# A nanobody interface on a Paenibacillaceae transposase

A tyrosine in a loop of this Paenibacillaceae transposase offers a binder both an aromatic ring and a hydroxyl group. Nearby, helices present a patch of phenylalanine and leucine side chains bordered by charged residues. The binder is a 121-residue nanobody, varied by a script that always works from the best design so far, called the parent. All structures and binding effects described here are computed, not measured.

Target sequence: MYIQYTMDQLYLPMDLEDDIPPHHLVRVVNDAVNRLDDKIFAAAYPGGGRDSYHPKMLTKVIIYAYTQRIYSSRQIAKAVRENVMFMWIAGRQRPDFRTLNRFRSERIKDVLETIFTGVLQFLAKARALLRRWH

Starting nanobody: QVQLQESGGGLVQPGGSLRLSCAASGRSISNDFASWFRQAPGKEREFVAVALGGGGKTFYADSVQGRFTVSRDDAKNTVYLQMNSLKPEDTAVYYCAIIRFRSGHLPDLYWGQGTQVTVSA

Co-folded model of the target and the binder:
């Protein structure tokens, strides 16, 4: 007796939210970046932004990649196209490796350490708060 | 389970240097974020430095950028913080912290017991 399967076309969900576990690290990173002061991101894009990706989204993608030990812009660009967690945090945007390199090296270079520091402090604080509930 | 033991703290004059060590036991930390935090009296614990796992980059708080260097020796399962040009405002208890990320889970966070660094004339 074989396990049954179907080749019928399955309807793909329009909202990736249903496929992301509620306590997944990708959600923690999303929340951590959302709590950063928006002025940090405004300084990175003082007059640009037409036809540009949102700097908050690019930051989320980069920080989540670092938690996954994915450091090269080419690997990050591949992940946003192939990995559901990256697709979700990127809002289905698909920045290429040149965009990611330019963002890290030119647009937020001077503030990247402040952004990463704030996310790490948030993650440490969030872990402590969850420990209190147990 | 990871256990952490810091060493290398002490009293130093302004402009001096110290090297902190954090020896990890139990399991390898080579793939984890290896970080340093500090807590001054009456203040919240704050981030100092991190070395990313798997040969990743290092990042520093603005207040220590250019003066402190975090490094690791994965063969010895040990994390270091070289602190140069020390200032009185660097006075704090310094904690080693290992942050282990697992897909689908909150990160595991392991803390050492801390080592006191005091910078005074």
């Amino acid at each position: 007796m074989y396990i049954q399967y179907t080749m019928d076309q399955l309807y793909l969900p329009m909202d990736l939210e249903d496929d992301i576990p509620p306590h997944h690290l990708v959600r923690v990173v999303n929340d951590a970046v959302n709590r950063l002061d928006d002025k940090i991101f405004a300084a990175a894009y003082p007059g640009g932004g037409r036809d540009s990706y949102h700097p908050k989204m690019l930051t989320k993608v980069i920080i989540y990649a670092y938690t996954q030990r994915i450091y090269s812009s080419r690997q990050i660009a591949k992940a946003v196209r192939e990995n559901v967690m990256f697709m979700w945090i990127a809002g289905r945007q698909r920045p290429d490796f040149r965009t990611l390199n330019r963002f890290r090296s030119e647009r937020i270079k001077d503030v990247l350490e402040t952004i990463f520091t704030g996310v790490l402090q948030f993650l440490a604080k969030a872990r402590a708060l969850l420990r209190r509930w147990h | 389970q990871v256990q952490l033991q810091e060493s290398g703290g002490g009293l130093v004059q302004p402009g001096g240097s110290l090297r902190l060590s954090c020896a990890a036991s139990g399991r390898s930390i080579s793939n984890d974020f290896a970080s340093w935090f500090r807590q001054a009296p009456g203040k919240e614990r704050e981030f100092v430095a991190v070395a990313l796992g798997g040969g990743g980059k290092t990042f520093y708080a603005d207040s220590v950028q250019g003066r402190f260097t975090v490094s690791r020796d994965d063969a010895k399962n040990t994390v270091y913080l070289q602190m140069n040009s020390l200032k009185p405002e660097d006075t704090a208890v310094y904690y080693c912290a290992i942050i282990r990320f697992r897909s689908g889970h909150l990160p595991d966070l392991y803390w050492g017991q801390g080592t006191q660094v005091t910078v005074s004339a």

Numbering runs sequentially along each chain and follows no antibody scheme. The loop tyrosine is target Y71, which initially hydrogen-bonds to the backbone of binder G53. Binder F33, F47, V50, L52 and F59 cover the helical surface around target Y66, F116 and L120, while CDR3 reaches toward target L25, L123 and R127.

## The hydrophobic patch and its borders

The F33Y/G56W variant underperforms the starting design by a wide margin in silico. In the parent, F33 of CDR1 lies against target F116 and L120, and G56 of CDR2 only grazes Y71. The variant cannot be placed reliably on the target. A hydroxyl beside nonpolar residues or a bulky indole in place of glycine could be responsible, but the effects cannot be separated.

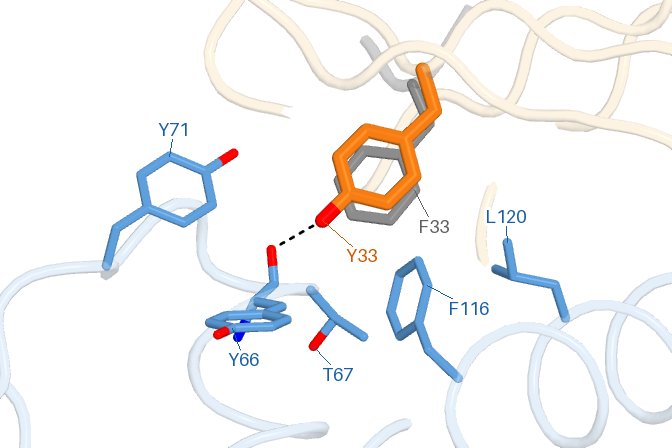
F33Y near target Y66, F116 and L120, with the old side chain in gray, the new one in orange and target residues in blue. Throughout, dashed lines are the polar contacts of just the one model drawn; the discussion ignores those that don't recur across predictions.

With F101Y in CDR3, the nanobody is expected to be a much weaker binder. The parent's phenylalanine rests on target L25, T67 and L123, whereas the tyrosine variant has no dependable binding geometry. The added hydroxyl may be hard to accommodate at the tip of a rigid ring in this mostly nonpolar spot.

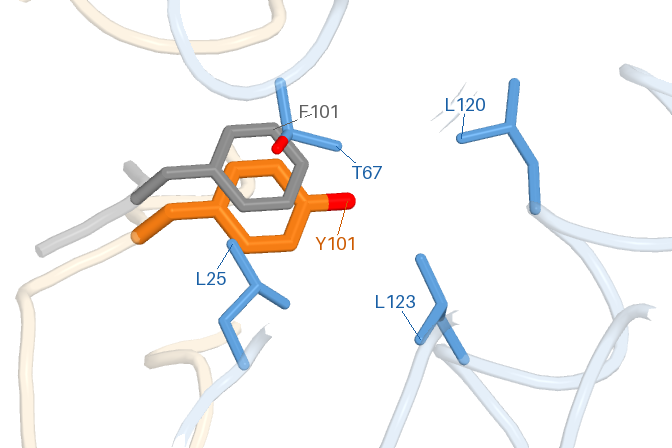
F101Y beside target L25, T67, L120 and L123.

## CDR1, CDR2 and the target's tyrosines

G54P underperforms in silico. This CDR2 glycine makes only glancing contact with target R69 and Y71, yet with proline the model of the complex becomes uncertain. Proline restricts the backbone and lacks an amide hydrogen, so it may disturb the loop that presents G53 to Y71.

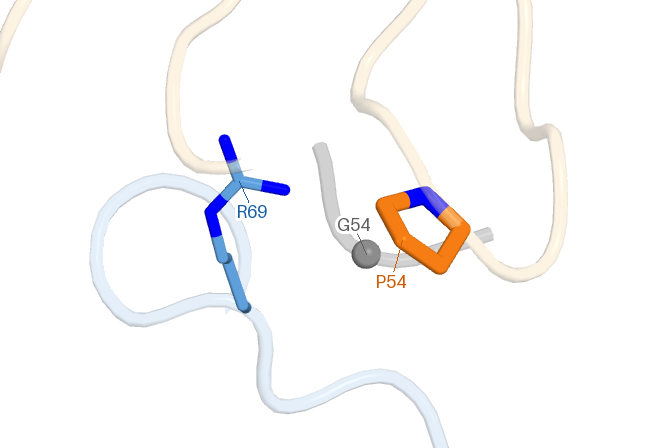
G54P and target R69.

The S28T/K57F variant is expected to be a stronger binder and becomes the parent. Position 28 of CDR1 makes no lasting contact as either serine or threonine. In CDR2, K57 has no steady partner either, but F57 packs against target Y66 and Y71, whose rings suit an aromatic neighbor. That packing is the likelier source of the gain, although neither substitution is tested alone. Binder N31 meanwhile loses its backbone hydrogen bond to target R69, and framework F37 its contact with A124.

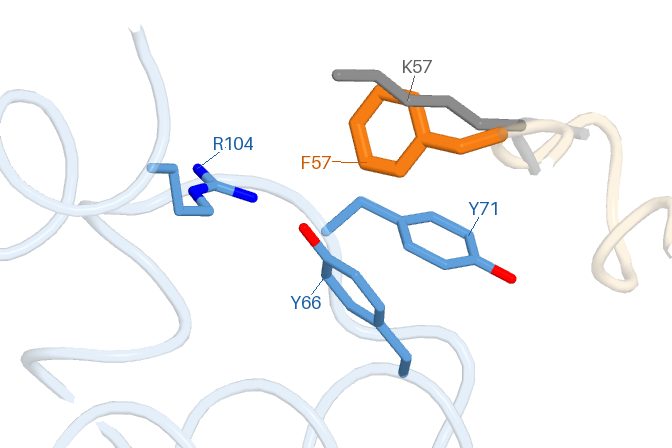
K57F with target Y66, Y71 and R104.

On this parent, F33H underperforms in silico. The phenylalanine contacts target Y66, T67, F116 and L120, while histidine instead hydrogen-bonds to the backbone of Y66 and T67 and leans on R69. The N31 and F37 contacts return, and framework F47 gains a backbone hydrogen bond to target Q121. In this setting, the gains apparently do not repay the lost hydrophobic packing.

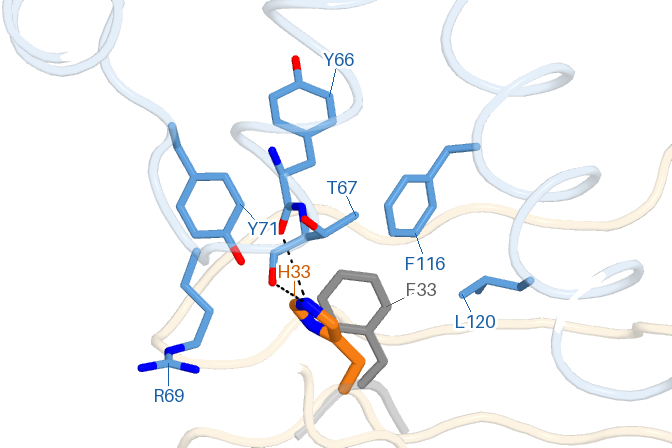
F33H among target Y66, T67, R69, Y71, F116 and L120.

A much weaker binder is expected from F59L. In CDR2, F59 spans target Y66, E113 and F116, and with leucine no trustworthy complex emerges. Since leucine is also hydrophobic, the position probably depends on the reach and flat face of the ring.

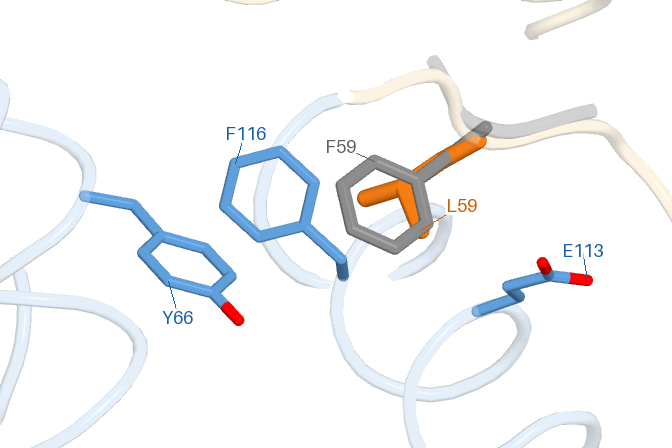
F59L next to target Y66, E113 and F116.

## CDR2 and CDR3 on the helical face

L52Y/L106I falls far below the parent in silico. L52 of CDR2 nestles among target Y66, Y71 and F116, while L106 of CDR3 touches H23 and L130. The variant's position on the target is unresolved. Tyrosine might crowd the aromatic cluster, or isoleucine's branching might alter CDR3, and either could be enough.

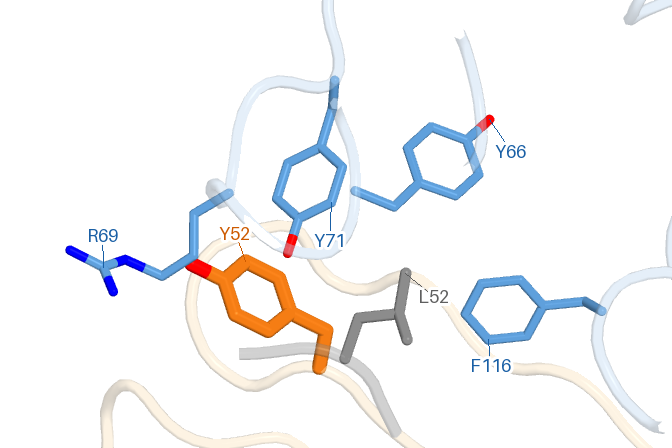
L52Y laid onto the parent's pose, with target Y66, R69, Y71 and F116.

The single substitution L106G also underperforms heavily in silico. Where leucine meets both target H23 and L130, glycine merely brushes H23. Removing the side chain gives up nonpolar contact and may also loosen the loop.

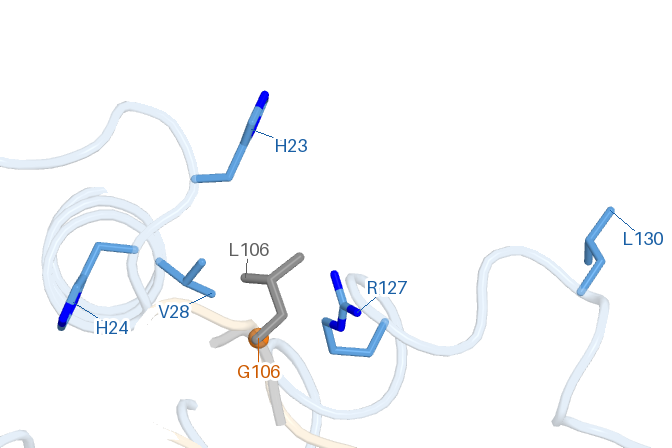
L106G near target H23, H24, V28, R127 and L130.

I99F outperforms the parent in silico and is carried forward. At the base of CDR3, isoleucine hardly reaches target L120, but the longer phenylalanine packs against it, plausibly filling spare room over the hydrophobic patch. Binder F47 gains a backbone hydrogen bond to target Q121, and F33 loses contact with T67.

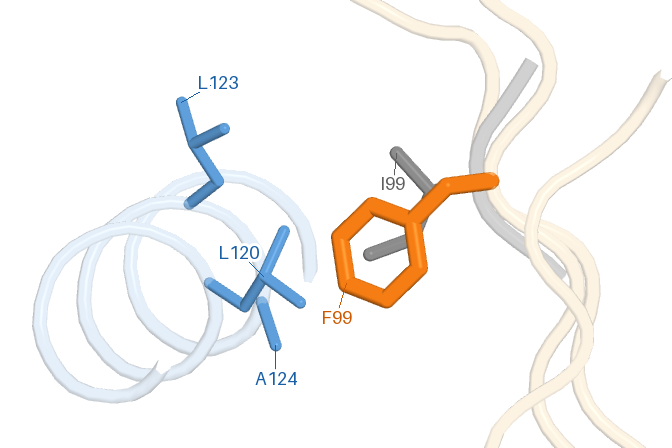
I99F facing target L120, L123 and A124.

F59Q is expected to be a far weaker binder. Glutamine hydrogen-bonds to target E113 and touches T117, but gives up the ring's contacts with Y66 and F116. The nanobody shifts, and among other changes its F33 leaves target Y66 and its F47 leaves L120. Together with F59L, this suggests that the aromatic ring helps seat the binder in a way that a hydrogen bond cannot replace.

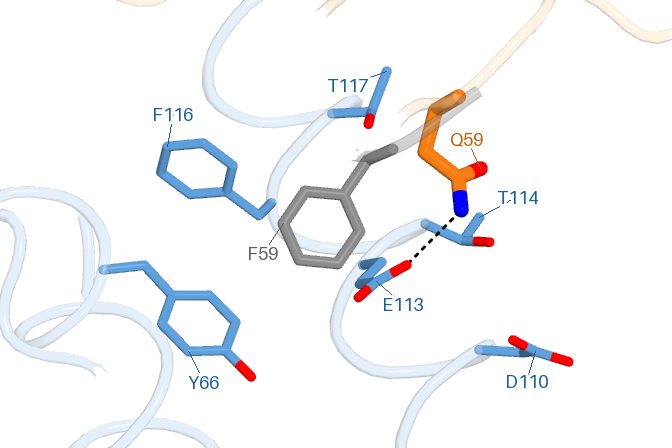
F59Q with target Y66, D110, E113, T114, F116 and T117.

In silico, G54L/F57V underperforms severely. The parent's G54 makes a backbone hydrogen bond to target Y71, which L54 only skims, and valine at 57 loses the packing on Y66 and Y71. Both losses fit the earlier results at these positions, but their shares of the damage are unknown.

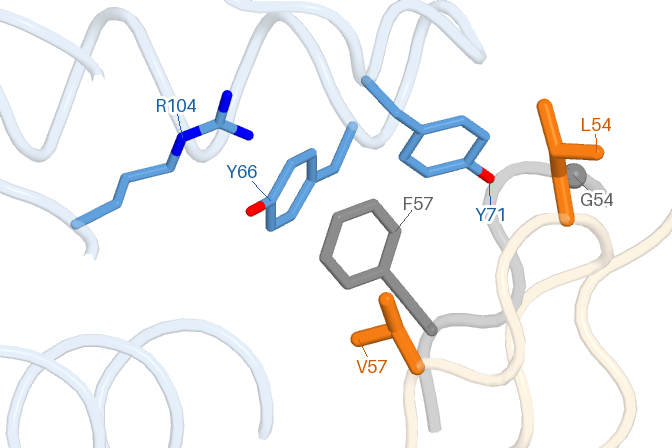
G54L and F57V with target Y66, Y71 and R104.

## CDR3 and the neighboring CDR1 contacts

F101K/S103D performs about as well as the parent in silico and is not retained. Lysine trades the ring's contacts with target L25, T67 and L123 for one with Q68, and position 103 has no steady partner before or after. Binder N31 regains its hydrogen bond to target R69 and F33 moves from Y66 to T67 and R69, while L106 loses contact with V28. Phenylalanine is therefore not indispensable at 101, at least alongside D103. A flexible lysine may turn toward polar surroundings in a way that tyrosine cannot.

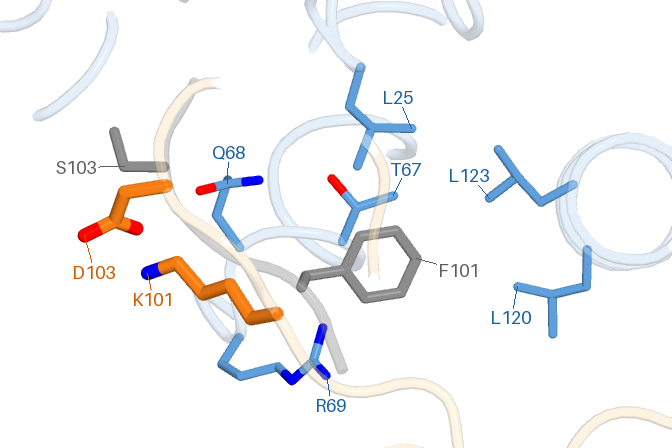
F101K and S103D with target L25, T67, Q68, R69, L120 and L123.

H105D leaves predicted binding essentially unchanged, and the parent stays. Histidine and aspartate both lie at the fringe of target L25, so this CDR3 side chain probably contributes little.

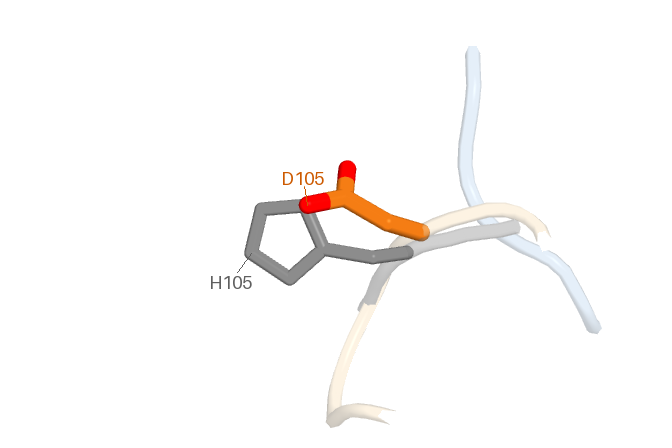
H105D, with no target residue close enough to be drawn.

With F99K, the nanobody is expected to be a much weaker binder. The parent's ring covers target L120, and the lysine variant finds no convincing placement. A charge over this nonpolar surface would be costly to strip of water, which may explain the decline.

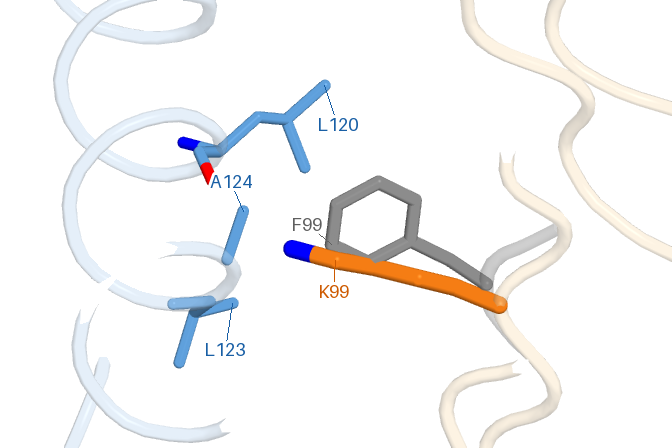
F99K laid onto the parent's pose, with target L120, L123 and A124.

F33H, now made in the presence of F99, outperforms in silico and becomes the parent. Phenylalanine's contacts with target Y66, F116 and L120 give way to a hydrogen bond with the Y66 backbone and packing on R69. Binder N31 recovers its bond to R69, F59 gains target T117, and L106 moves from V28 to L25, while F47 leaves L120 and L52 leaves Y66. Only I99F distinguishes this background from the one in which F33H underperformed. F99 may cover L120 well enough to free position 33 for a polar role.

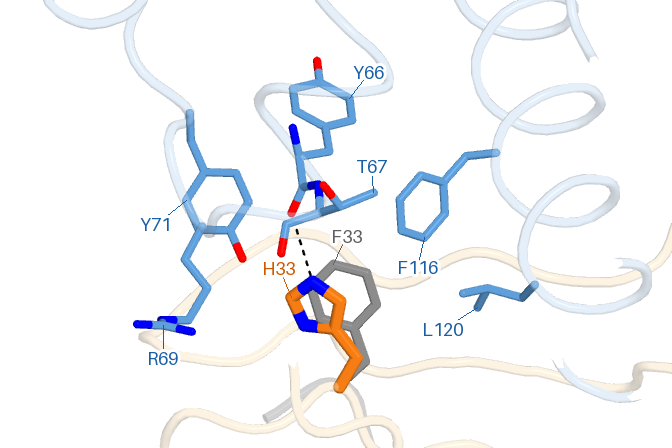
F33H beside target Y66, T67, R69, Y71, F116 and L120.

The L106K/P107R variant underperforms markedly in silico. In the parent, these CDR3 residues lie on target L25 and L123, respectively, and after substitution the complex cannot be modelled with confidence. The pair puts positive charges by nonpolar residues and near target R127, and removes proline's restraint on the loop. Which effect dominates is unclear.

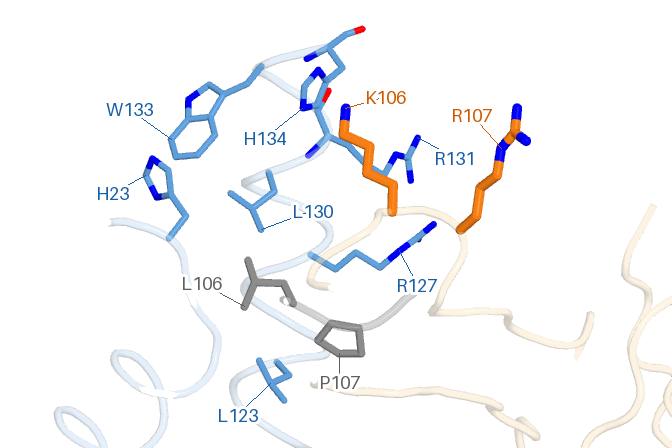
L106K and P107R laid onto the parent's pose, with target H23, L123, R127, L130, R131, W133 and H134.

## The assembled interface

The best design carries S28T/F33H/K57F/I99F. It has a confidently modelled interface and is expected to be a much stronger binder than the starting nanobody.

Final nanobody: QVQLQESGGGLVQPGGSLRLSCAASGRTISNDHASWFRQAPGKEREFVAVALGGGGFTFYADSVQGRFTVSRDDAKNTVYLQMNSLKPEDTAVYYCAIFRFRSGHLPDLYWGQGTQVTVSA

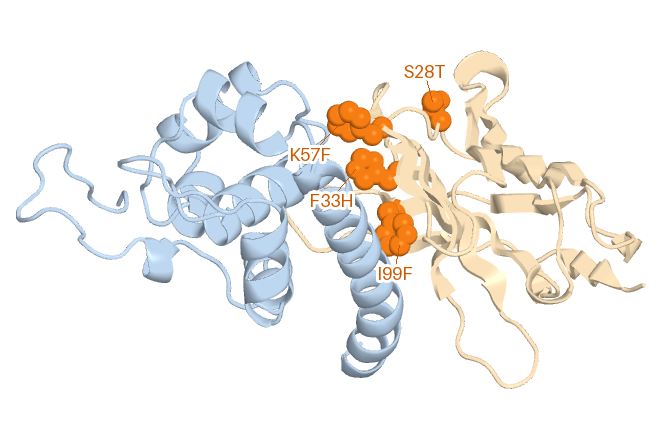
The final complex, with the target in pale blue, the binder in pale orange and the side chains that differ from the start as orange spheres.

Against this target, the predictions favor phenylalanine at binder position 57 on target Y66 and Y71, at 59 across Y66, E113 and F116, and at 99 over L120. With F99 present, they favor histidine at 33, bonding to the Y66 backbone. They also support keeping glycine at 54 beside Y71 and leucine at 106. Binder L52, G56 and P107 seem worth preserving, although each is changed only as part of a pair. F101 fits the surface around target L25 and L123, though lysine with D103 is tolerated, and position 105 accepts aspartate.

The predictions disfavor non-aromatic replacements at 59, lysine at 99, tyrosine at 101, proline at 54, glycine at 106 and paired positive charges at 106 and 107. Overall, they favor covering the target's tyrosines and hydrophobic patch first, and adding polar contacts where that cover is already secure.